Side-chain recognition between a minibinder and a glutathione transferase

The target was a glutathione transferase from Pyrobombus.

Target sequence: MLVADRRKVAQSTAICRYLAKQYDLTGKTDWANLHIDATVDTIHDIRHKIAAFHYEEDEKVKAAKRKAAEETLPFILERLDQQVKENDGYFYDGTLSWADLTFVLCSII

Starting minibinder sequence: SMPVKLADFMLSHGGKFDLIITHTKKMLNIVLAMAKGKNSPDRDELISNIEDALRDLDRLIKEHQ

Backbone model:
């Protein structure tokens, strides 16, 4: 289960890398890339926390992992929701970037 | 084999994350258009995955209404 998730993450990352290259979705400055990369790291942390309980087969352990996610993820997601609000529907500077791509391709699968 | 559902988690928390959910749907449509407009080596698989994700997202939104 978790092995299958990591395979999907690897495939999604390759697709994200391909599309980002084709559309030049990195920041225009080192400072912009620092902020975009920080958002990408947050997105991967969210995905990992969701995957950890979703793929857990032991119902007692799964419930404990879900409870841990319920205590941390809403705070992180509220910050991302505010970030989208502040950036006109995107994660950075009101424009499409690597962070948006990562969120869609790495978080949904 | 249902994937991990971040959207399901967000929707189970009421309307708290409406902007992120709207962002997800908008970005999926944008990425779908990108995939269709490029001749990439894995284009068909990517298109299929995105279309599946959009279908699942629409279903989850309906179920939580």
């Amino acid at each position: 289960m978790l092995v299958a998730d990591r395979r999907k993450v690897a495939q999604s990352t390759a697709i994200c890398r391909y599309l980002a290259k084709q559309y030049d979705l990195t920041g225009k400055t080192d400072w912009a890339n620092l902020h975009i990369d920080a958002t990408v790291d947050t997105i991967h942390d969210i995905r990992h926390k969701i995957a950890a309980f979703h793929y857990e087969e032991d119902e007692k352990v799964k419930a404990a992992k879900r409870k841990a996610a319920e205590e941390t993820l809403p705070f992180i997601l509220e910050r991302l929701d505010q970030q989208v609000k502040e950036n006109d529907g995107y994660f950075y500077d009101g424009t499409l970037s690597w962070a948006d791509l990562t969120f869609v391709l790495c978080s949904i699968i | 084999s249902m994937p991990v559902k971040l959207a399901d988690f967000m929707l189970s928390h009421g309307g708290k994350f409406d902007l992120i959910i709207t962002h997800t749907k908008k970005m999926l449509n944008i990425v779908l258009a990108m995939a269709k407009g490029k001749n990439s080596p894995d284009r068909d698989e990517l298109i299929s995955n995105i279309e599946d994700a959009l279908r699942d997202l629409d279903r989850l939104i309906k179920e939580h209404q």

All structures, and the effect of every mutation, were predicted by computation rather than measured.

The first variant carried p.Ile20Arg. In the binder's second helix, Ile20 lay against target Leu80, Asp81, Phe91 and Phe103, with a backbone hydrogen bond to Asp81. Predicted affinity for the target worsened, and the starting design remained the baseline. The variant could not be placed reliably on the target. Arginine's charge probably suited this largely nonpolar site poorly, despite the nearby aspartate.

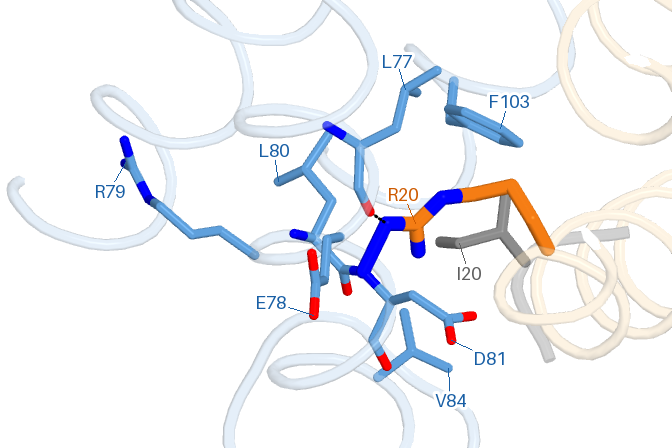
The p.Ile20Arg site, with the old side chain gray, the new one orange, and target residues including Leu80, Asp81 and Phe103 blue. Only one of the repeated predictions is pictured each time, with dashes for its possible hydrogen bonds; the text goes by what most predictions agree on, which may be fewer bonds.

In p.Met2Lys/p.Lys16Leu/p.Lys26Asn, the binder gave up Met2, which had no steady partner, Lys16, which formed a salt bridge with target Glu78, and Lys26, which grazed target Tyr90. The computed verdict was worse binding. No dependable arrangement of the complex emerged. Losing the salt bridge was a plausible cause, but the three effects could not be separated.

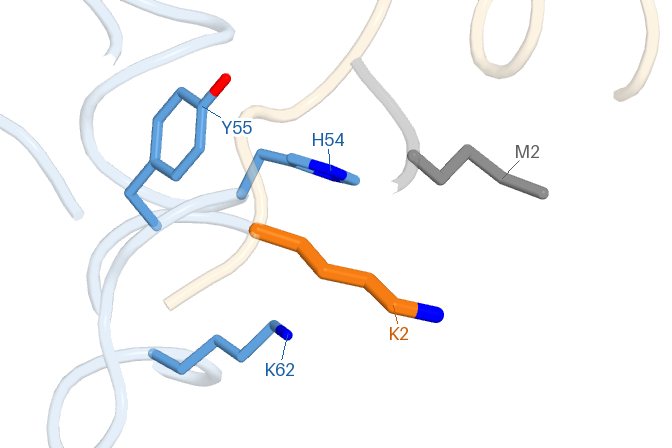
The p.Met2Lys site near target His54 and Tyr55, with the variant laid onto the baseline's pose.

The mutation p.Met27Phe replaced a second-helix methionine resting on target Tyr90, Leu96, Asp100 and Val104. Against the baseline, the variant was predicted to bind more weakly. Its position on the target was uncertain. A large, rigid phenyl ring may have fitted badly where flexible methionine could adapt.

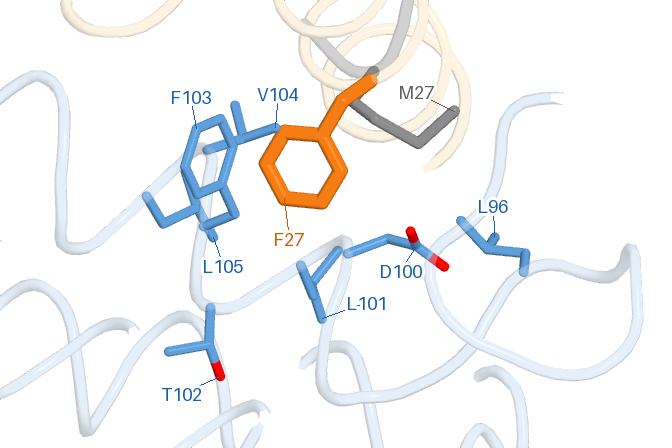
The p.Met27Phe site beside target Leu96, Asp100 and Val104, with the variant superimposed on the baseline's pose.

One helical turn away, p.His23Met removed a histidine that touched target Val84, Phe91 and Phe103 and hydrogen-bonded to Asp100. When it was introduced, modelled binding weakened. The new contacts could not be assigned with confidence, but methionine cannot donate histidine's hydrogen bond, which suggested that the site needed more than nonpolar bulk.

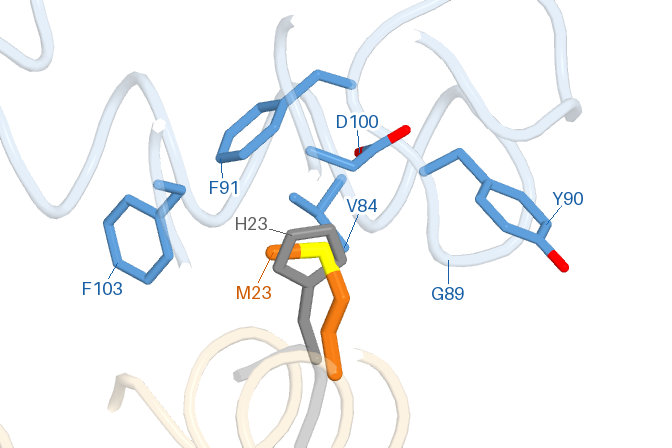
The p.His23Met site among target Val84, Phe91, Asp100 and Phe103.

In the first helix, p.Lys5Trp replaced a lysine that only brushed target Ile50. The variant showed a large gain in predicted affinity and became the baseline. Trp5 lay against target Ile50, Phe53, Glu70 and Leu73. Binder Met2 also reached target His54, while binder Leu6 lost target Phe103. The broad indole ring probably covered a mostly hydrophobic patch that lysine had left exposed.

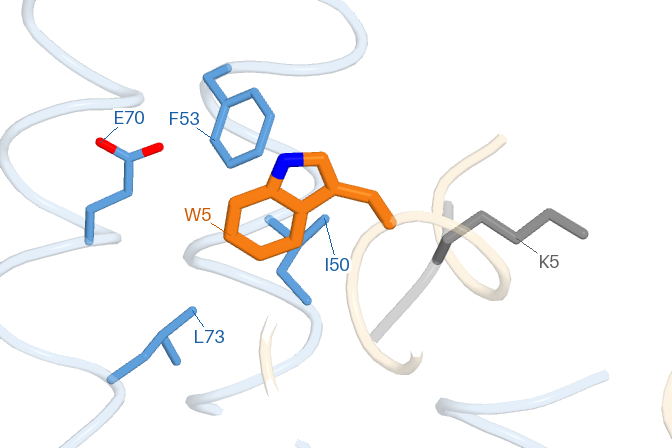
The p.Lys5Trp site with target Ile50, Phe53, Glu70 and Leu73.

The mutation p.Phe17Lys removed a second-helix ring seated on target Pro74, Leu77 and Glu78. Expected affinity, relative to the new baseline, decreased sharply. No reliable binding mode was found. Any attraction between lysine and Glu78 was apparently a poor exchange for the ring's packing.

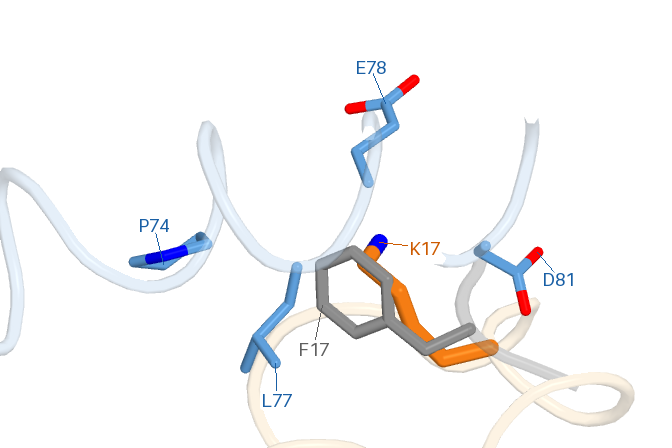
The p.Phe17Lys site facing target Pro74, Leu77 and Glu78.

In the third helix, p.Glu45Thr changed a glutamate with no lasting target contact. Predicted affinity was maintained, and the baseline was kept. Threonine found no partner either, so the charge at this position seemed to matter little.

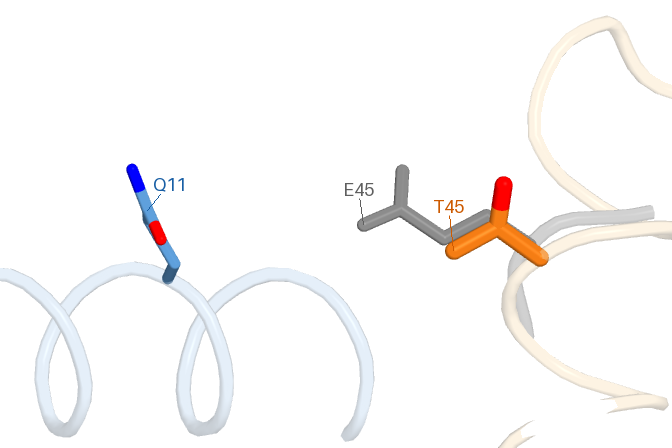
The p.Glu45Thr site with target Gln11.

The mutation p.Lys26Ser shortened the second-helix lysine that skimmed target Tyr90. The prediction was no real difference, and the mutation was not retained. Serine made no steady contact. Lys26 therefore looked dispensable, and a less likely cause of the earlier loss with the triple variant, although both the replacement and the baseline differed.

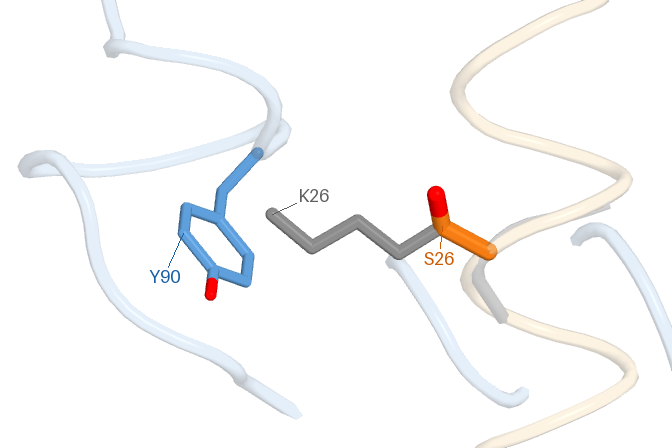
The p.Lys26Ser site beside target Tyr90.

The variant p.Trp5Met/p.Asn39Leu/p.Glu45Leu took the indole away from target Ile50, Phe53, Glu70 and Leu73 and changed two binder residues without steady partners. Compared with the baseline, it was predicted to bind far more weakly. Met5 touched only target His54, which binder Met2 lost. In the loop, Leu39 met target Leu19 and Tyr23 and made a backbone hydrogen bond to Tyr18, while Leu45 stayed unengaged. Loss of the tryptophan probably outweighed the loop's new contacts, though it was not tested alone.

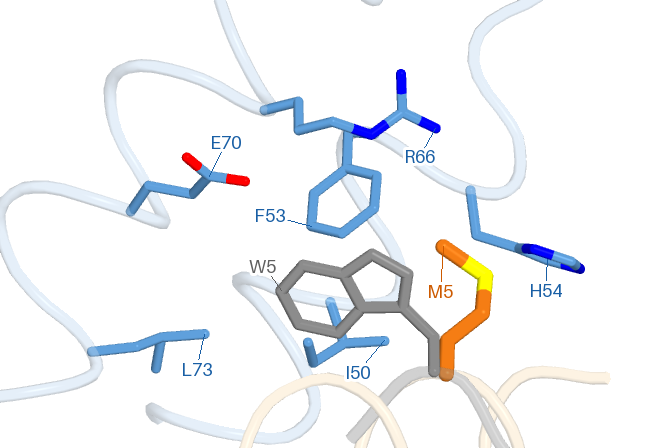
The p.Trp5Met site with target Ile50, Phe53, His54 and Leu73.

Near the start of the first helix, p.Pro3Leu replaced a proline lying on target Ile108. When it was introduced, computed binding was essentially unchanged, and the baseline stood. Leu3 touched target Ser107 and Ile108, and its main chain hydrogen-bonded to that of Ser107. Binder Leu6 gained target Leu77, but binder Thr24 lost Ile108, so gains and losses may have cancelled.

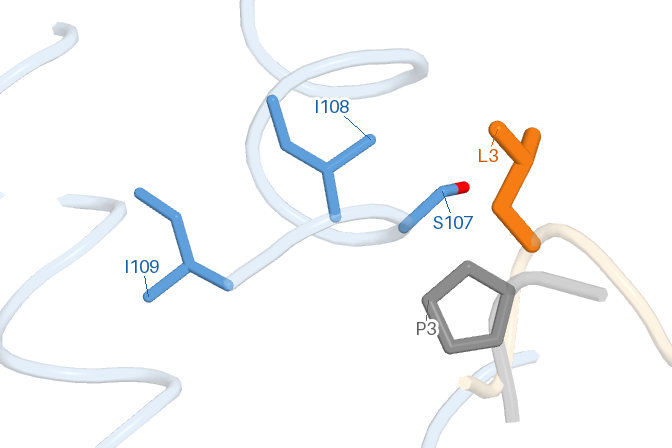
The p.Pro3Leu site alongside target Ser107, Ile108 and Ile109.

The variant p.Trp5Val/p.His23Lys/p.Lys38Phe altered the tryptophan on the target's Ile50 patch, the histidine bonded to target Asp100, and a loop lysine against target Tyr23. It showed a large loss in predicted affinity. Val5 touched target Ile50, Phe53 and His54 but not Glu70 or Leu73. Lys23 met target Val84 and Gly89 without the Asp100 bond, Phe38 lay on target Tyr18, and binder Pro3 gained target Ile109. The damage plausibly arose at positions 5 and 23, in line with earlier variants.

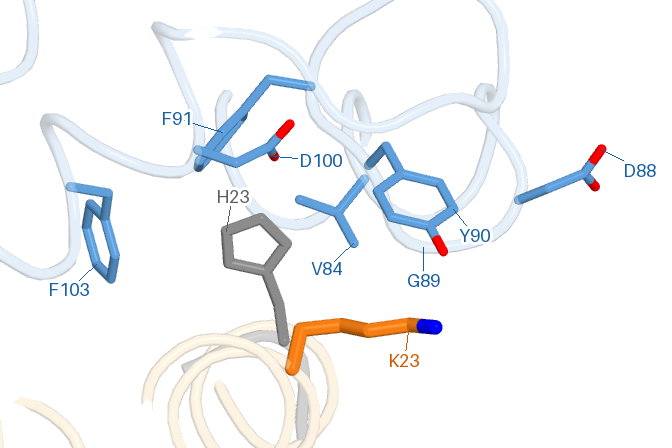
The p.His23Lys site among target Val84, Gly89, Phe91 and Asp100.

The mutation p.Phe9Gly removed a first-helix side chain spanning target Glu70, Leu73, Pro74 and Leu77. Modelled affinity decreased from the baseline. Glycine held no contact, and binder Met2 lost target Ala51. The likely costs were an uncovered hydrophobic surface and a less stable helix, since glycine makes the backbone more flexible.

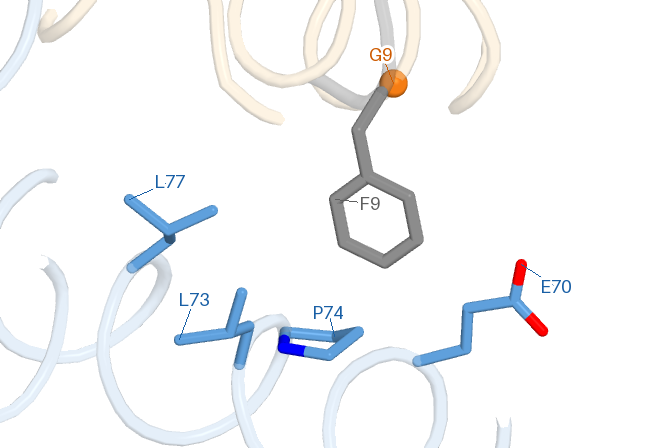
The p.Phe9Gly site opposite target Glu70, Leu73, Pro74 and Leu77.

In the loop, p.Lys38Met replaced the lysine that leaned on target Tyr23. Predicted affinity improved, and this variant, which also carried Trp5, became the baseline. Met38 settled on target Leu19. Binder Pro3 gained target Ile109, and binder Leu6 gained target Leu77 and Ser107. An uncharged, flexible chain probably suited the leucine surface, and the distant gains hinted at a small shift in how the binder sat.

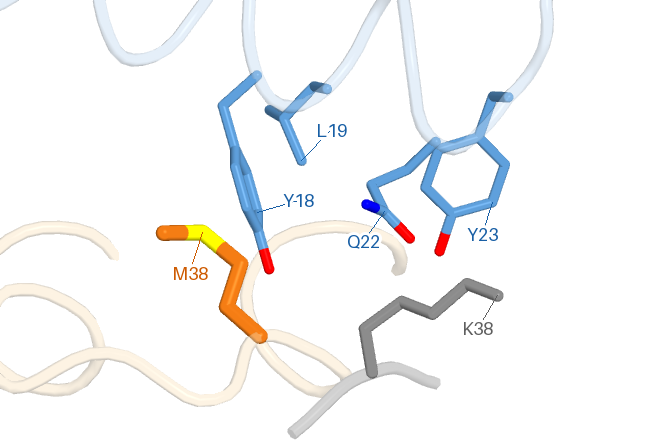
The p.Lys38Met site near target Tyr18, Leu19 and Tyr23.

The variant p.Leu6Val/p.Met34Ile/p.Ala53Met changed every helix. Leu6 had touched target Ile46, Ile50, Leu77, Ser107 and Ile108; Met34, target Leu19 and Tyr23; and Ala53, target Ile109. The computed verdict was far worse binding. Val6 kept only Ile50, Ile34 kept only Tyr23, and Met53 moved to Ile108. Binder Thr24, Val31 and Met38 also lost contacts, although Leu46 reached target Ile15. The beta-branched replacements may have lacked the necessary reach, but no mutation could be blamed individually.

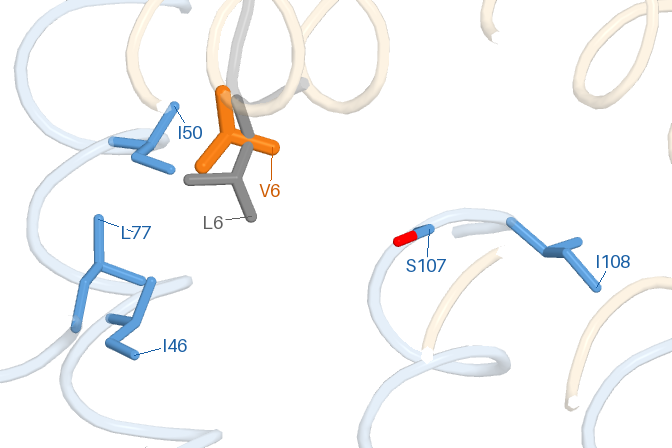
The p.Leu6Val site among target Ile46, Ile50, Leu77 and Ile108.

The mutation p.Phe17Lys was then made in the baseline containing Met38, where Phe17 still covered target Pro74, Leu77 and Glu78. On its introduction, predicted binding was greatly weakened. Lys17 retained Pro74 and Leu77, but the salt bridge from binder Lys16 to target Glu78 disappeared, amid other gains and losses. Similar results in two backgrounds suggested that lysine's slender chain could not stand in for the ring.

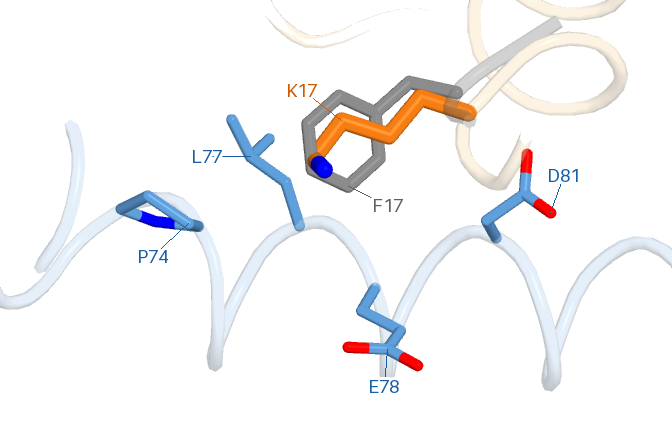
The p.Phe17Lys site with target Pro74, Leu77, Glu78 and Asp81.

In p.Ser1Tyr/p.Met34Trp/p.Asn49Ile, the outgoing Ser1 and Asn49 had only grazed target His54 and Ile109, respectively, while Met34 lay on target Leu19 and Tyr23. The variant showed a large loss in expected affinity. Trp34 kept those partners and added target Leu96 and Leu101, Ile49 rested on Ile109, and Tyr1 brushed target Asp5 and Lys8. Elsewhere, binder Phe9, Leu28 and Glu45 gained contacts while Met2, Leu6 and His23 lost some. The contacts did not explain so large a drop.

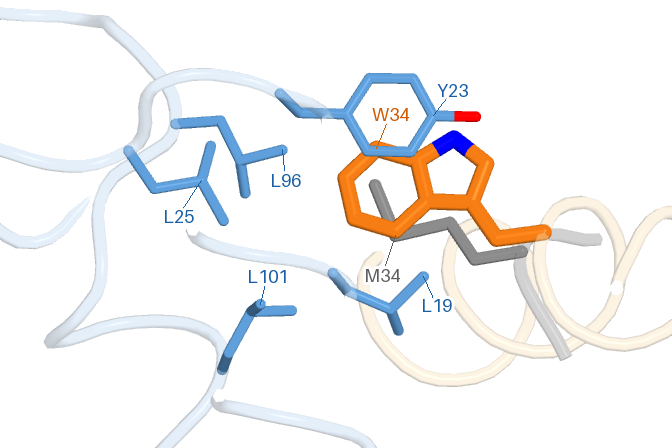
The p.Met34Trp site among target Leu19, Tyr23, Leu96 and Leu101.

The mutation p.Asn39Val replaced a loop asparagine that had no steady partner. Computed affinity was maintained, and the baseline stayed in place. Val39 just reached target Tyr18, and binder Phe9 gained target Leu73. The valine probably buried too little surface to matter.

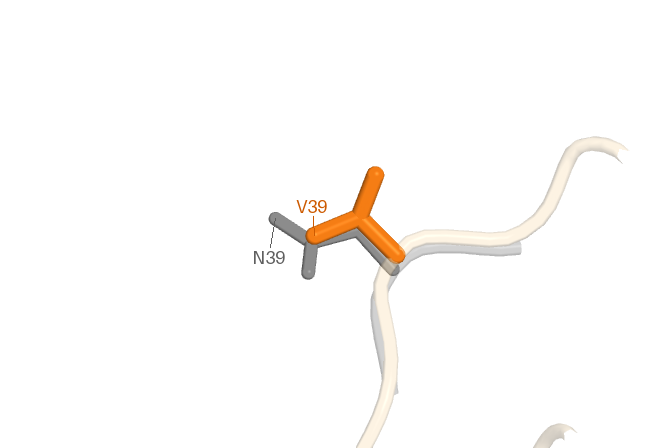
The p.Asn39Val site, with no target residue close enough to be drawn.

In the third helix, p.Ala53Val enlarged an alanine touching target Ile109. Predicted affinity stayed about level, and the mutation was not carried forward. Valine kept the same partner. Binder Val4 gained a main-chain hydrogen bond with target Ile108 and binder Leu6 reached target Phe103, while binder Ile20 and Leu28 lost target Leu80 and Ile108, respectively. Packing seemed to have been redistributed without net benefit.

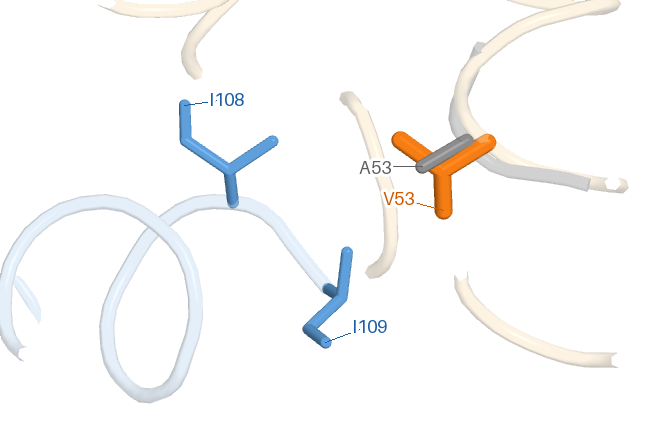
The p.Ala53Val site beside target Ile108 and Ile109.

The variant p.Pro3Phe/p.Ile20Leu/p.Met27His changed three interface residues. Pro3 had touched target Ile108 and Ile109; Ile20, target Leu80, Phe91 and Phe103, with a backbone hydrogen bond to Asp81; and Met27, target Tyr90, Leu96, Asp100 and Val104. Against the baseline, the variant was predicted to bind more tightly, and all three mutations were kept. Phe3 lay on target Ser107 and Ile108 and formed a main-chain hydrogen bond with Ser107. Leu20 preserved isoleucine's interactions and added packing against target Leu77 and Asp81, while His27 kept methionine's partners except Leu96. Binder Thr24 moved from target Ile108 to Val104. A closer overall fit was the likely reason, but no single mutation could be credited, and the Ser107 bond had appeared with Leu3 without a gain.

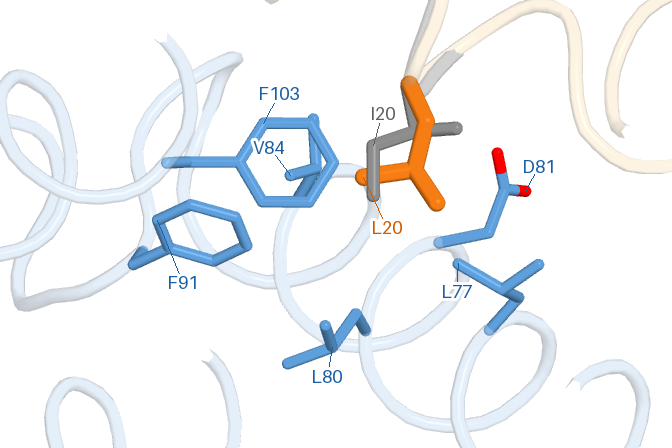
The p.Ile20Leu site among target Leu77, Leu80, Asp81, Phe91 and Phe103.

The best design overall thus carried p.Pro3Phe/p.Lys5Trp/p.Ile20Leu/p.Met27His/p.Lys38Met. It was predicted to bind far better than the starting design, through a confidently modelled interface.

Final minibinder sequence: SMFVWLADFMLSHGGKFDLLITHTKKHLNIVLAMAKGMNSPDRDELISNIEDALRDLDRLIKEHQ

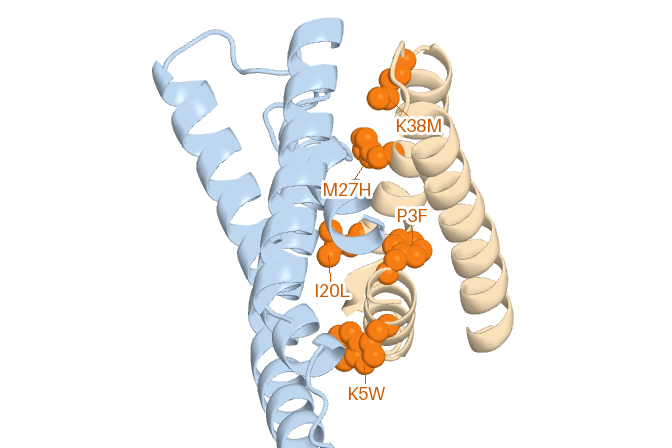
The whole final complex, with the target pale blue, the binder pale orange, and side chains that differ from the start as orange spheres.

For this target, the predictions favored a broad hydrophobic face on the binder's first two helices. Aromatic rings carried much of it: Trp5 on target Ile50, Phe53 and Leu73, and Phe9 and Phe17 around target Pro74 and Leu77. Binder position 20 suited leucine or isoleucine against target Phe91 and Phe103, and loop position 38 did better with methionine than lysine. The favored polar features were the hydrogen bond from binder His23 to target Asp100 and, less certainly, the salt bridge from binder Lys16 to target Glu78. Support for binder Phe3, Leu6, His27 and Met34 came only from combined mutations, and the single changes tried at positions 26, 39, 45 and 53 made little difference.

The predictions disfavored positive charge at binder positions 5, 17 and 20, glycine at 9, methionine at 23 and phenylalanine at 27. Added contacts at the edges were no guarantee of better predicted binding, particularly when the central ones were disturbed.